User: An arginine sits in a loop at the binding site on my target, the flagellar biosynthesis repressor FlbT from Hyphomonas. How does my antibody Fv meet it and its neighbours?

Target: MPLKLSLKPGETFVVNGAVVRNGDRRGVLLLENQARVLREKDILRPTDATTPVRRAYFAVMQMYLLGEIDGPAYTQAAEAITTLLATVQSPAEREAVLEISADVAAADLYRALSRCRKLMALETNGAG

Starting design: VH: QVQLQESGPGLVKPSETLSLTCTVSGFSVSRSHWHWVRQAPGKGLEWLGVISVSGYTYYNTPFTSRLTISVDTSKNQFSLKLSSVTAADTAVYYCARDEDYALAHWGQGTLVTVSS VL: EIVLTQSPDFQSVTPKEKVTITCRASQSVLRDLHWYQQKPDQSPKLLIKHASILHSGIPSRFSGSGSGTDFTLTINSLEAEDAATYYCQQTFLLPFTFGQGTKLEIK

The predicted pose of the binder on its target:
């Protein structure tokens, strides 16, 4: 099934290693084959992964961008998700982490990343 | 000025543990990310791992079972332990400080030879 | 892992010449590509960070360009002291990796 990529004016993406920037108009691309796609704003650098949810996000992002569904990148993601599960405090957060874990196990990494971003948006400022 | 200095034994026997310490001056070890990089004689640079400001460690794939990077805040130091060494681990070992995602400060390097 | 391939491996160059060294990544590293200079028996020294930002204290004859997979280090007017080995490094994905190096010698 083709991936539909909606583009805002001026928006930047990474598609299979290519940096793509949309022009001045809203657009839609259909990726006819499987591709590794991530918006530039959604890319986290490894040394900025300073909280449990950011570590989980980075580890899943690395699986996705490298195309690794097992091996060292998977091991890193599993460890990060386990740590995150141990640190969340509400039933809602716990359920969200379990959904991320299920998506990773099913190799639905794009959806796992989207769920991680929702949790990251709930973080408070300042890690202590 | 930030200064880094590696220290440790220059000779290690095969199958033993290579242990190095990087002493940090002019900056708190608890306030940055710290890297180890090595260079075998006549070869290029090889990234070994990093310990983040949050205490998380990341190791290069071949070293995940043998490498430990740690911080001692009381001595303002960070360290490397590499277990089960072979002659292939003979190299100059560098410690380095991460600044804005790049390695802006490097130690002088220390040669470690793995030999009987 | 992301492989960085430098070109050329070796170049013998004349002073005052413009020198170009390339680094190609096996997949995108965005702008998270850095350049280092290493002289014999010395530690590496950061030259360029984030593809194009000149590090403090580095002469302006050095410049960097590129994004994604293709990057270039340029020395606009080579000086004798620039004889060294040059490495690119990516810090976008783990493990961080270095290129194999480019050795410049003076004719």
């Amino acid at each position: 099934m083709p991936l539909k990529l909606s583009l805002k004016p001026g928006e930047t993406f990474v598609v299979n290693g290519a940096v793509v920037r949309n022009g001045d108009r809203r657009g839609v691309l259909l990726l006819e084959n499987q591709a590794r796609v991530l918006r530039e704003k959604d890319i986290l650098r490894p040394t900025d992964a300073t909280t449990p949810v950011r570590r989980a996000y980075f580890a899943v992002m690395q699986m996705y961008l490298l195309g690794e569904i097992d091996g060292p990148a998977y091991t890193q993601a599993a460890e990060a998700i386990t740590t995150l599960l141990a640190t969340v405090q509400s039933p809602a957060e716990r359920e969200a982490v379990l959904e991320i874990s299920a998506d990773v196990a099913a190799a639905d990494l794009y959806r796992a990343l989207s769920r991680c971003r929702k949790l990251m948006a709930l973080e408070t400022n300042g890690a202590g | 000025q930030v200064q880094l200095q590696e220290s440790g034994p220059g000779l290690v026997k095969p199958s033993e543990t290579l242990s190095l310490t990087c002493t940090v001056s002019g900056f708190s070890v608890s306030r940055s990310h710290w890297h180890w990089v090595r260079q075998a004689p006549g070869k290029g640079l090889e990234w070994l791992g990093v310990i983040s400001v949050s205490g998380y460690t990341y190791y290069n794939t071949p070293f995940t079972s043998r490498l430990t990077i740690s911080v001692d805040t009381s001595k303002n130091q960070f360290s490397l332990k590499l277990s089960s060494v072979t002659a292939a681990d003979t190299a100059v070992y560098y410690c380095a400080r991460d600044e804005d995602y790049a390695l802006a400060h490097w130690g002088q390097g220390t040669l470690v030879t793995v030999s009987s | 892992e992301i492989v960085l391939t430098q070109s050329p491996d070796f170049q013998s160059v004349t002073p005052k010449e413009k020198v170009t060294i390339t680094c190609r990544a096996s997949q995108s590293v965005l702008r998270d590509l850095h350049w280092y200079q290493q002289k014999p028996d010395q530690s590496p020294k950061l030259l360029i960070k984030h593809a194009s930002i000149l590090h403090s204290g580095i002469p302006s004859r050095f410049s960097g360009s590129g994004s994604g997979t293709d990057f270039t280090l340029t020395i606009n007017s080579l000086e004798a002291e620039d004889a060294a080995t040059y490495y690119c490094q990516q810090t976008f994905l783990l493990p961080f990796t270095f290129g194999q190096g480019t050795k410049l010698e003076i004719k």

Advisor: The structures and binding effects described here are all predictions, and none is measured. With each chain numbered sequentially, that residue is target Arg45, which forms a salt bridge with light Asp32 and lies against heavy Tyr101. The heavy chain also meets target Thr47, Asp48, Thr50 and Arg55, while light CDR3 covers target Pro46 and a helical surface including Phe58 and Gln62.

User: Might the heavy D98E variant be expected to bind the target more poorly?

Advisor: No, it is predicted to bind better. Heavy Asp98 in CDR3 only grazes target Thr47, whereas glutamate rests against it and forms a hydrogen bond. The extra methylene probably brings the carboxylate within reach. This variant becomes the parent, the design on which further mutations are made.

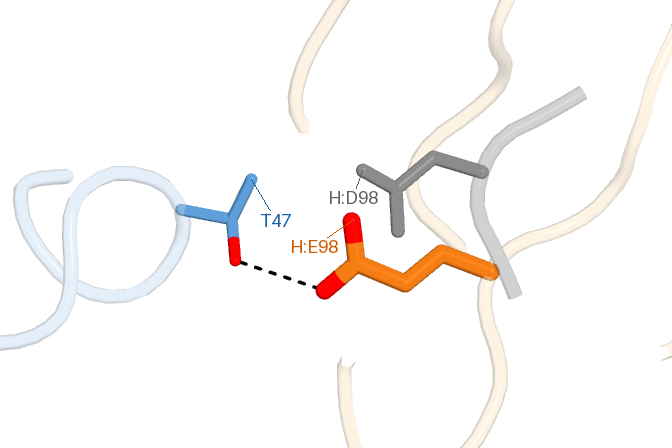
Heavy D98E beside target Thr47, with the old side chain gray, the new one orange and the target blue. These views use one predicted model apiece and draw its polar contacts as dashes; the description keeps to bonds found in a majority of the models.

User: Is heavy Y56F/light L94Y deleterious to binding?

Advisor: No, it is modelled as advantageous. Heavy Phe56 lies against target Arg55 as tyrosine did. Light Tyr94 keeps leucine's contacts with target Pro46 and Phe58 and its backbone hydrogen bond to Gln62. Elsewhere, light Ser28 loses a hydrogen bond to target Gly17. These contacts do not explain the gain, and neither mutation can be credited alone. Both carry forward.

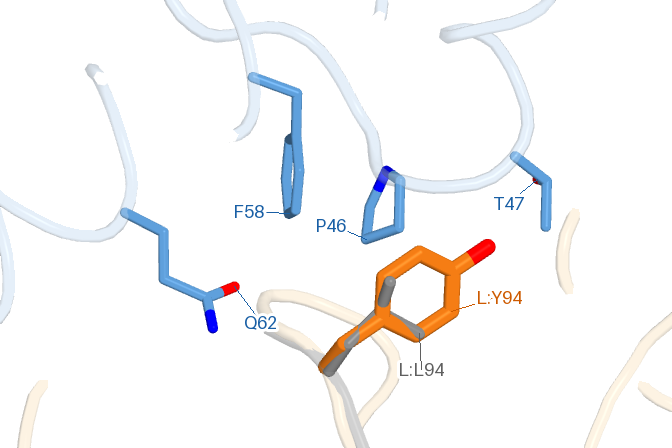
Light L94Y with target Pro46, Thr47, Phe58 and Gln62.

User: Does heavy S54Y/light Y94R bind less well than the parent?

Advisor: Yes, far less well in the prediction. In the parent, heavy Ser54 hydrogen-bonds to the backbone of target Thr50, and light Tyr94 covers target Pro46 and Phe58. The variant cannot be placed reliably, so its contacts are unknown. A bulky ring at the first position or a charge on the nonpolar patch at the second could be responsible. The parent stays.

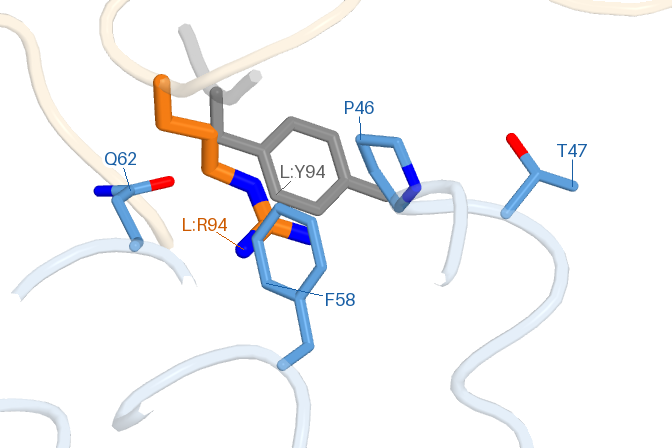
Light Y94R with target Pro46, Thr47, Phe58 and Gln62.

User: Determine whether heavy Y101H/light D32K retains, exceeds or falls short of the parent's binding.

Advisor: It is predicted to fall far short. Heavy Tyr101 lies across target Arg45 and Asp48, hydrogen-bonding to the latter, and light Asp32 pairs with that arginine. The variant has no dependable modelled arrangement. Lysine would plausibly repel the arginine, and the shorter histidine may miss the aspartate, but this trial cannot separate the two. Neither is kept.

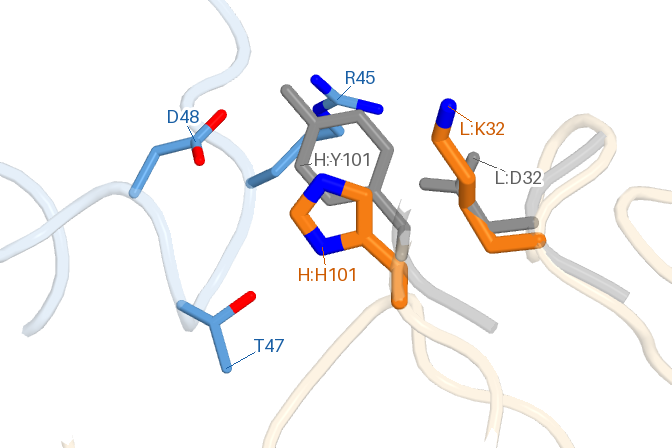
Heavy Y101H/light D32K with target Arg45, Thr47 and Asp48.

User: In short, what is the expected effect of heavy F56I/light R31K?

Advisor: It is expected to diminish binding greatly. Heavy Ile56 still touches target Arg55, but packing is lost between heavy Ser54 and target Thr50, and between heavy Tyr58 and target Gln76. Light Arg31 sits near the like charge of target Arg21, while lysine makes no lasting contact. A flat ring may suit target Arg55 better than a branched chain, though that mutation is not isolated. The parent stands.

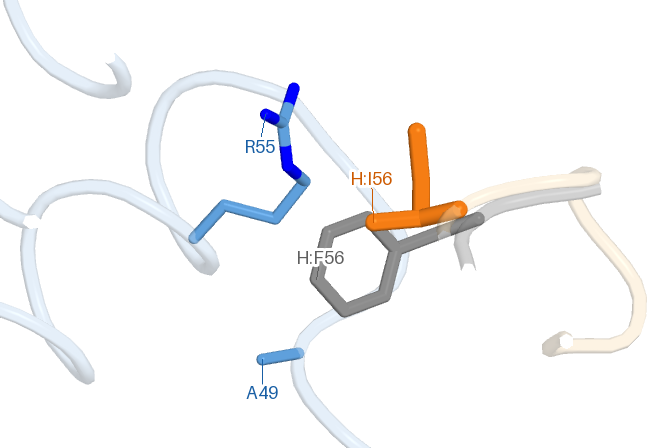
Heavy F56I with target Ala49 and Arg55.

User: Might heavy S28P be expected to bind more poorly?

Advisor: No, predicted binding is similar. Neither serine nor proline at this CDR1 position makes a persistent contact with the target, which probably explains the tolerance. The mutation is not carried forward.

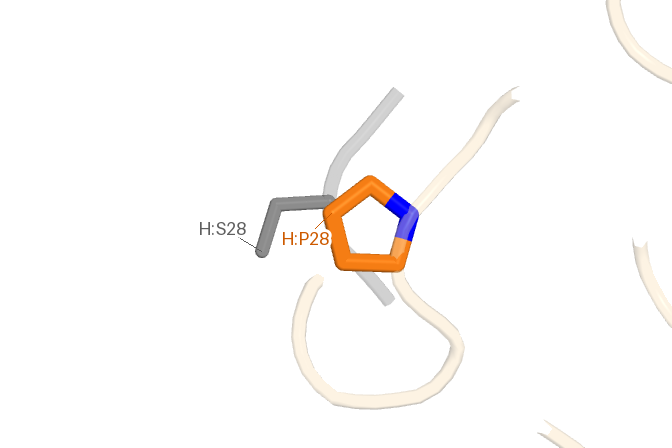
Heavy S28P, with no target residue near enough to draw.

User: Is heavy V53L/S54M deleterious to binding?

Advisor: Yes, it is computed to be deleterious. Heavy Val53 brushes target Thr50, and leucine has no stable contact. Heavy Met54 still lies against that threonine but lacks serine's hydrogen bond to its backbone, a plausible cost of losing the hydroxyl. Light Leu30 also loses contact with target Val19. Both mutations are dropped.

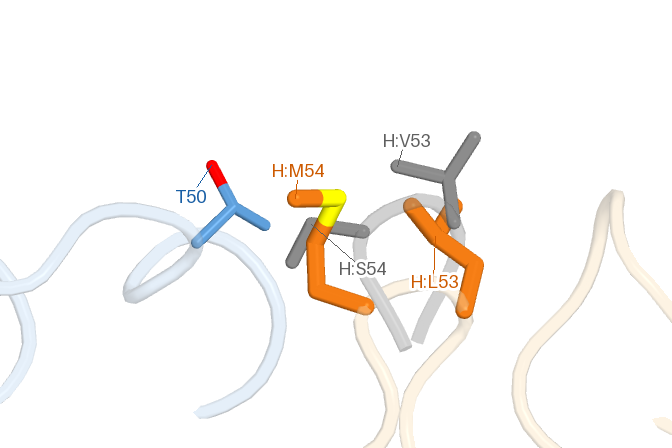
Heavy V53L/S54M beside target Thr50.

User: Does heavy Y101F bind less well than the parent?

Advisor: Yes, it is predicted to bind much less well. Phenylalanine stays against target Arg45 and touches Thr47, but gives up both the packing and the hydrogen bond with target Asp48. Heavy Ser54 also loses its hold on target Thr50. Since the mutation removes only a hydroxyl, that group seems to help seat the heavy chain on this stretch of the target. Tyrosine stays.

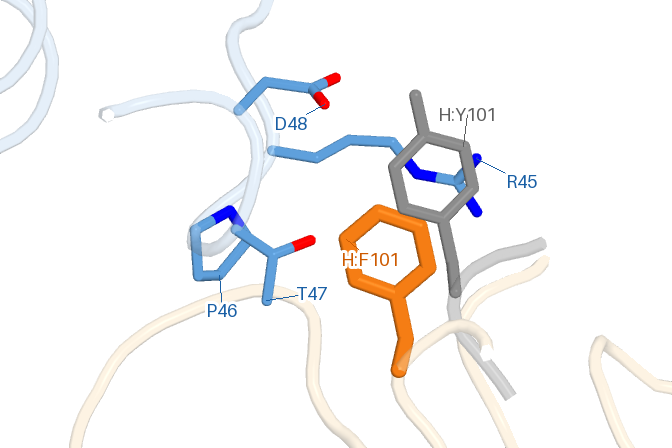
Heavy Y101F with target Arg45, Pro46, Thr47 and Asp48.

User: Determine whether heavy S52N/light Y94T retains, exceeds or falls short of the parent's binding.

Advisor: Its predicted binding exceeds the parent's. Heavy Ser52 has no regular contact, whereas the longer asparagine touches target Thr47 and hydrogen-bonds to the backbone of Thr47 and Ala49. Light Thr94 preserves tyrosine's contacts and adds a side-chain hydrogen bond to target Gln62.

Heavy Val50 now meets target Thr47, and heavy Phe56 reaches target Thr50 and Thr51, although heavy His33 loses its hydrogen bond to the target Thr47 backbone. Either mutation could supply the gain, and both enter the new parent.

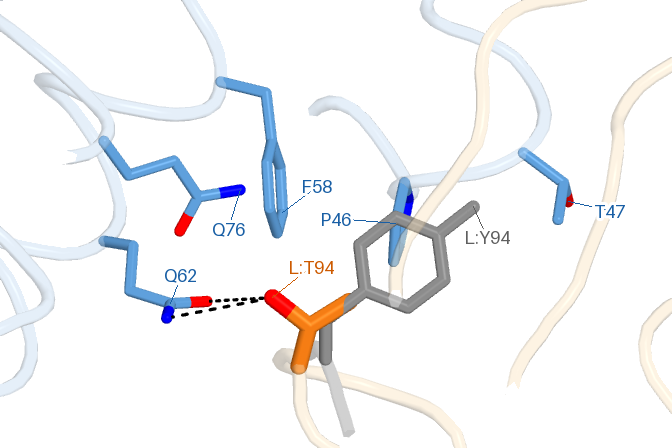
Light Y94T with target Pro46, Thr47, Phe58, Gln62 and Gln76.

User: Briefly, what is the expected effect of heavy H33I/Y101V?

Advisor: It is expected to diminish binding. Heavy Ile33 touches target Thr47 as histidine does. Heavy Val101 keeps contact with target Arg45 but loses Asp48, again suggesting a role for the tyrosine hydroxyl. New contacts elsewhere, including a hydrogen bond from heavy Tyr58 to the target Pro46 backbone, apparently do not compensate. The parent is unchanged.

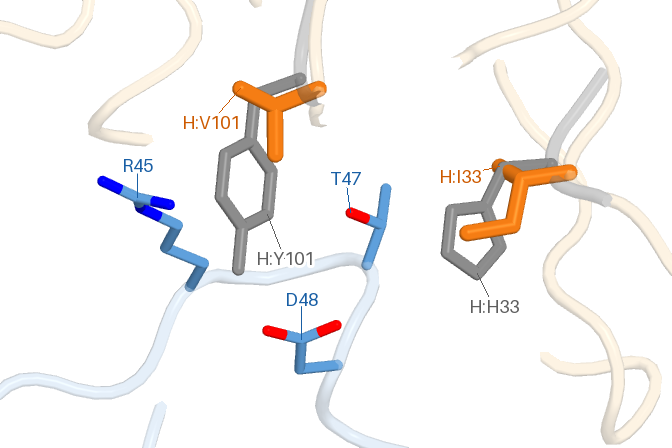
Heavy H33I/Y101V with target Arg45, Thr47 and Asp48.

User: Might heavy H33Y/V53T be expected to bind more poorly?

Advisor: Yes, much poorer binding is expected. Heavy Tyr33 keeps histidine's contact with target Thr47 and adds a hydrogen bond to its backbone, while heavy Thr53 loses valine's faint touch on target Thr50. Target Thr47 gains packing from light Phe96 and loses it from heavy Asn52. The larger ring may disturb that asparagine, but the contacts do not account for so large a drop. Neither mutation is kept.

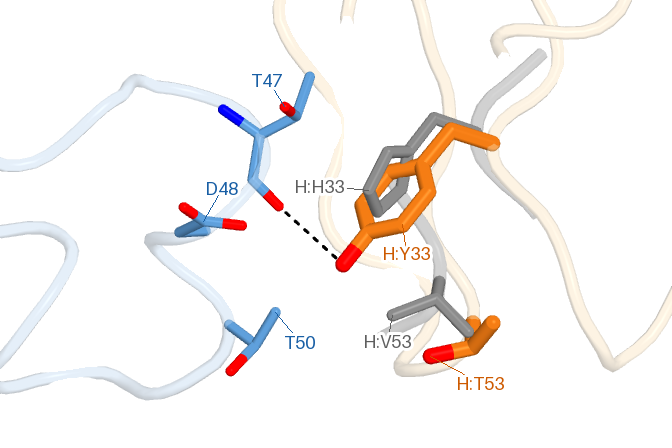
Heavy H33Y/V53T with target Thr47, Asp48 and Thr50.

User: Is light D32F deleterious to binding?

Advisor: Yes, it is predicted to be deleterious. Phenylalanine rests against target Arg45 but cannot form aspartate's salt bridge. Contacts appear elsewhere, such as light Leu93 with target Leu65, yet this single mutation suggests that the arginine is better served here by an opposite charge than by a ring. Aspartate stays.

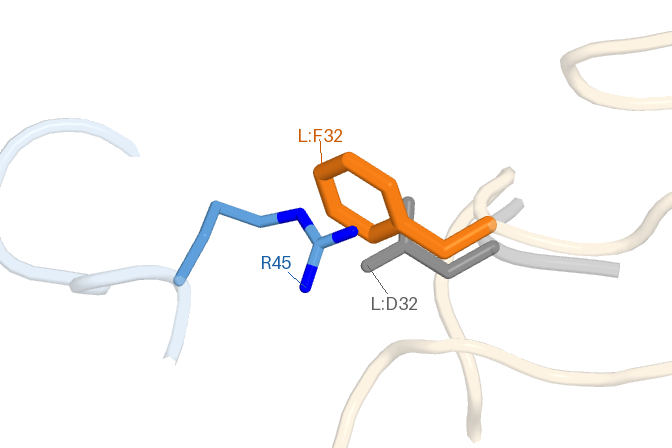
Light D32F beside target Arg45.

User: Does light S28T/T94N bind less well than the parent?

Advisor: Yes, less well as modelled. Light Thr28 touches target Val14 and Gly17 but lacks the hydrogen bond that this parent's serine makes to the Gly17 backbone. Light Asn94 keeps target Phe58 and the backbone bond to Gln62, while losing threonine's contact with Pro46 and its side-chain bond to Gln62. Losses at either position could matter. The parent stands.

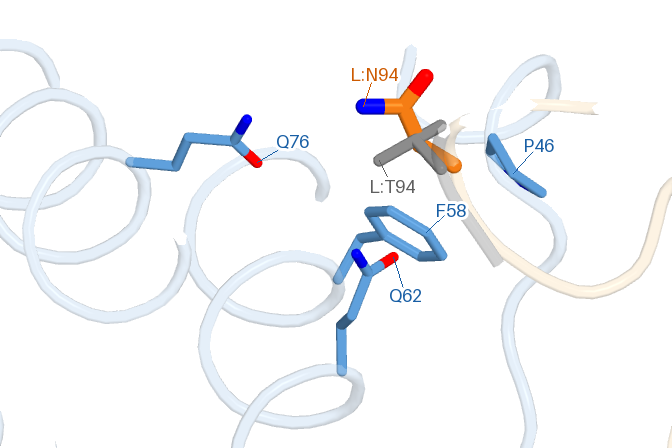
Light T94N with target Pro46, Phe58, Gln62 and Gln76.

User: Determine whether light Q27T/R31L retains, exceeds or falls short of the parent's binding.

Advisor: It is predicted to retain it. Light Gln27 skims target Leu65 and Leu66, and threonine settles against Leu66. Neither arginine nor leucine at light position 31 holds a contact, and light Phe92 loses its packing with target Ile43. The gain and loss may offset each other. The parent is kept.

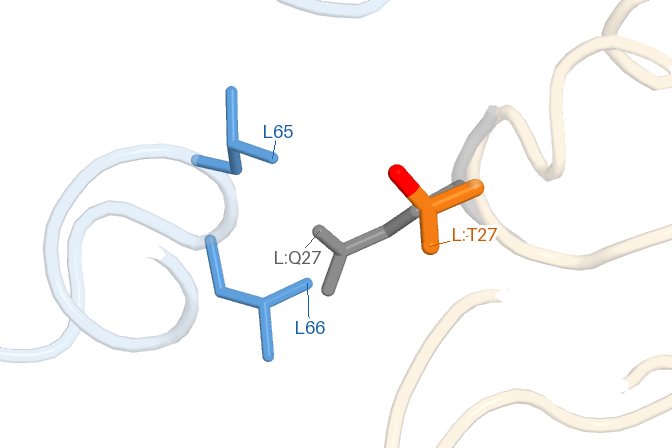
Light Q27T with target Leu65 and Leu66.

User: Which design is best overall?

Advisor: The best carries heavy S52N/Y56F/D98E and light L94T, and is predicted to bind far better than the start, with a confidently modelled interface.

Its sequence is: VH: QVQLQESGPGLVKPSETLSLTCTVSGFSVSRSHWHWVRQAPGKGLEWLGVINVSGFTYYNTPFTSRLTISVDTSKNQFSLKLSSVTAADTAVYYCAREEDYALAHWGQGTLVTVSS VL: EIVLTQSPDFQSVTPKEKVTITCRASQSVLRDLHWYQQKPDQSPKLLIKHASILHSGIPSRFSGSGSGTDFTLTINSLEAEDAATYYCQQTFLTPFTFGQGTKLEIK

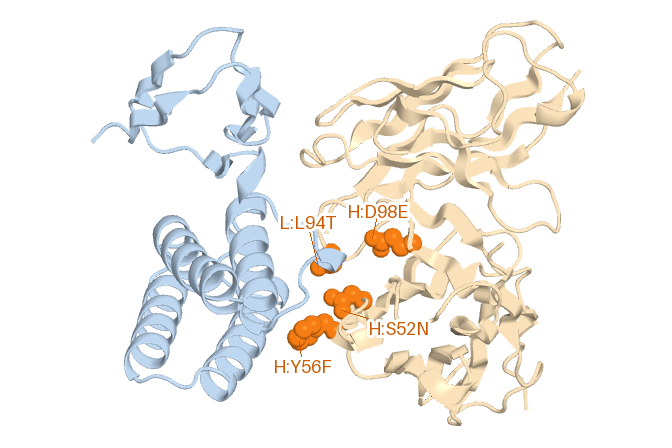
The final complex, with the target pale blue, the binder pale orange and side chains that differ from the start as orange spheres.

User: What does this target want from a binder?

Advisor: The predictions favor well-placed polar partners along target Arg45 to Thr50. Light Asp32 supplies a negative charge for target Arg45, heavy Tyr101 a ring and hydroxyl for target Arg45 and Asp48, and heavy Glu98 a carboxylate long enough to reach target Thr47. Single mutations support all three.

The evidence from paired mutations is less direct. It favors small hydrogen-bonding side chains, heavy Asn52 and Ser54, along the target backbone, and an aromatic ring at heavy position 56 against target Arg55. Light Thr94 suits the neighbouring patch by covering target Pro46 and Phe58 while bonding to Gln62. Light Leu30, Phe92, Leu93 and Phe96 provide nonpolar contacts, though no trial varies them.

The predictions disfavor removing the charge of light Asp32 or the hydroxyl of heavy Tyr101. More tentatively, they argue against bulkier residues at heavy positions 33 and 54, isoleucine at heavy position 56, and positive charge at light positions 32 and 94.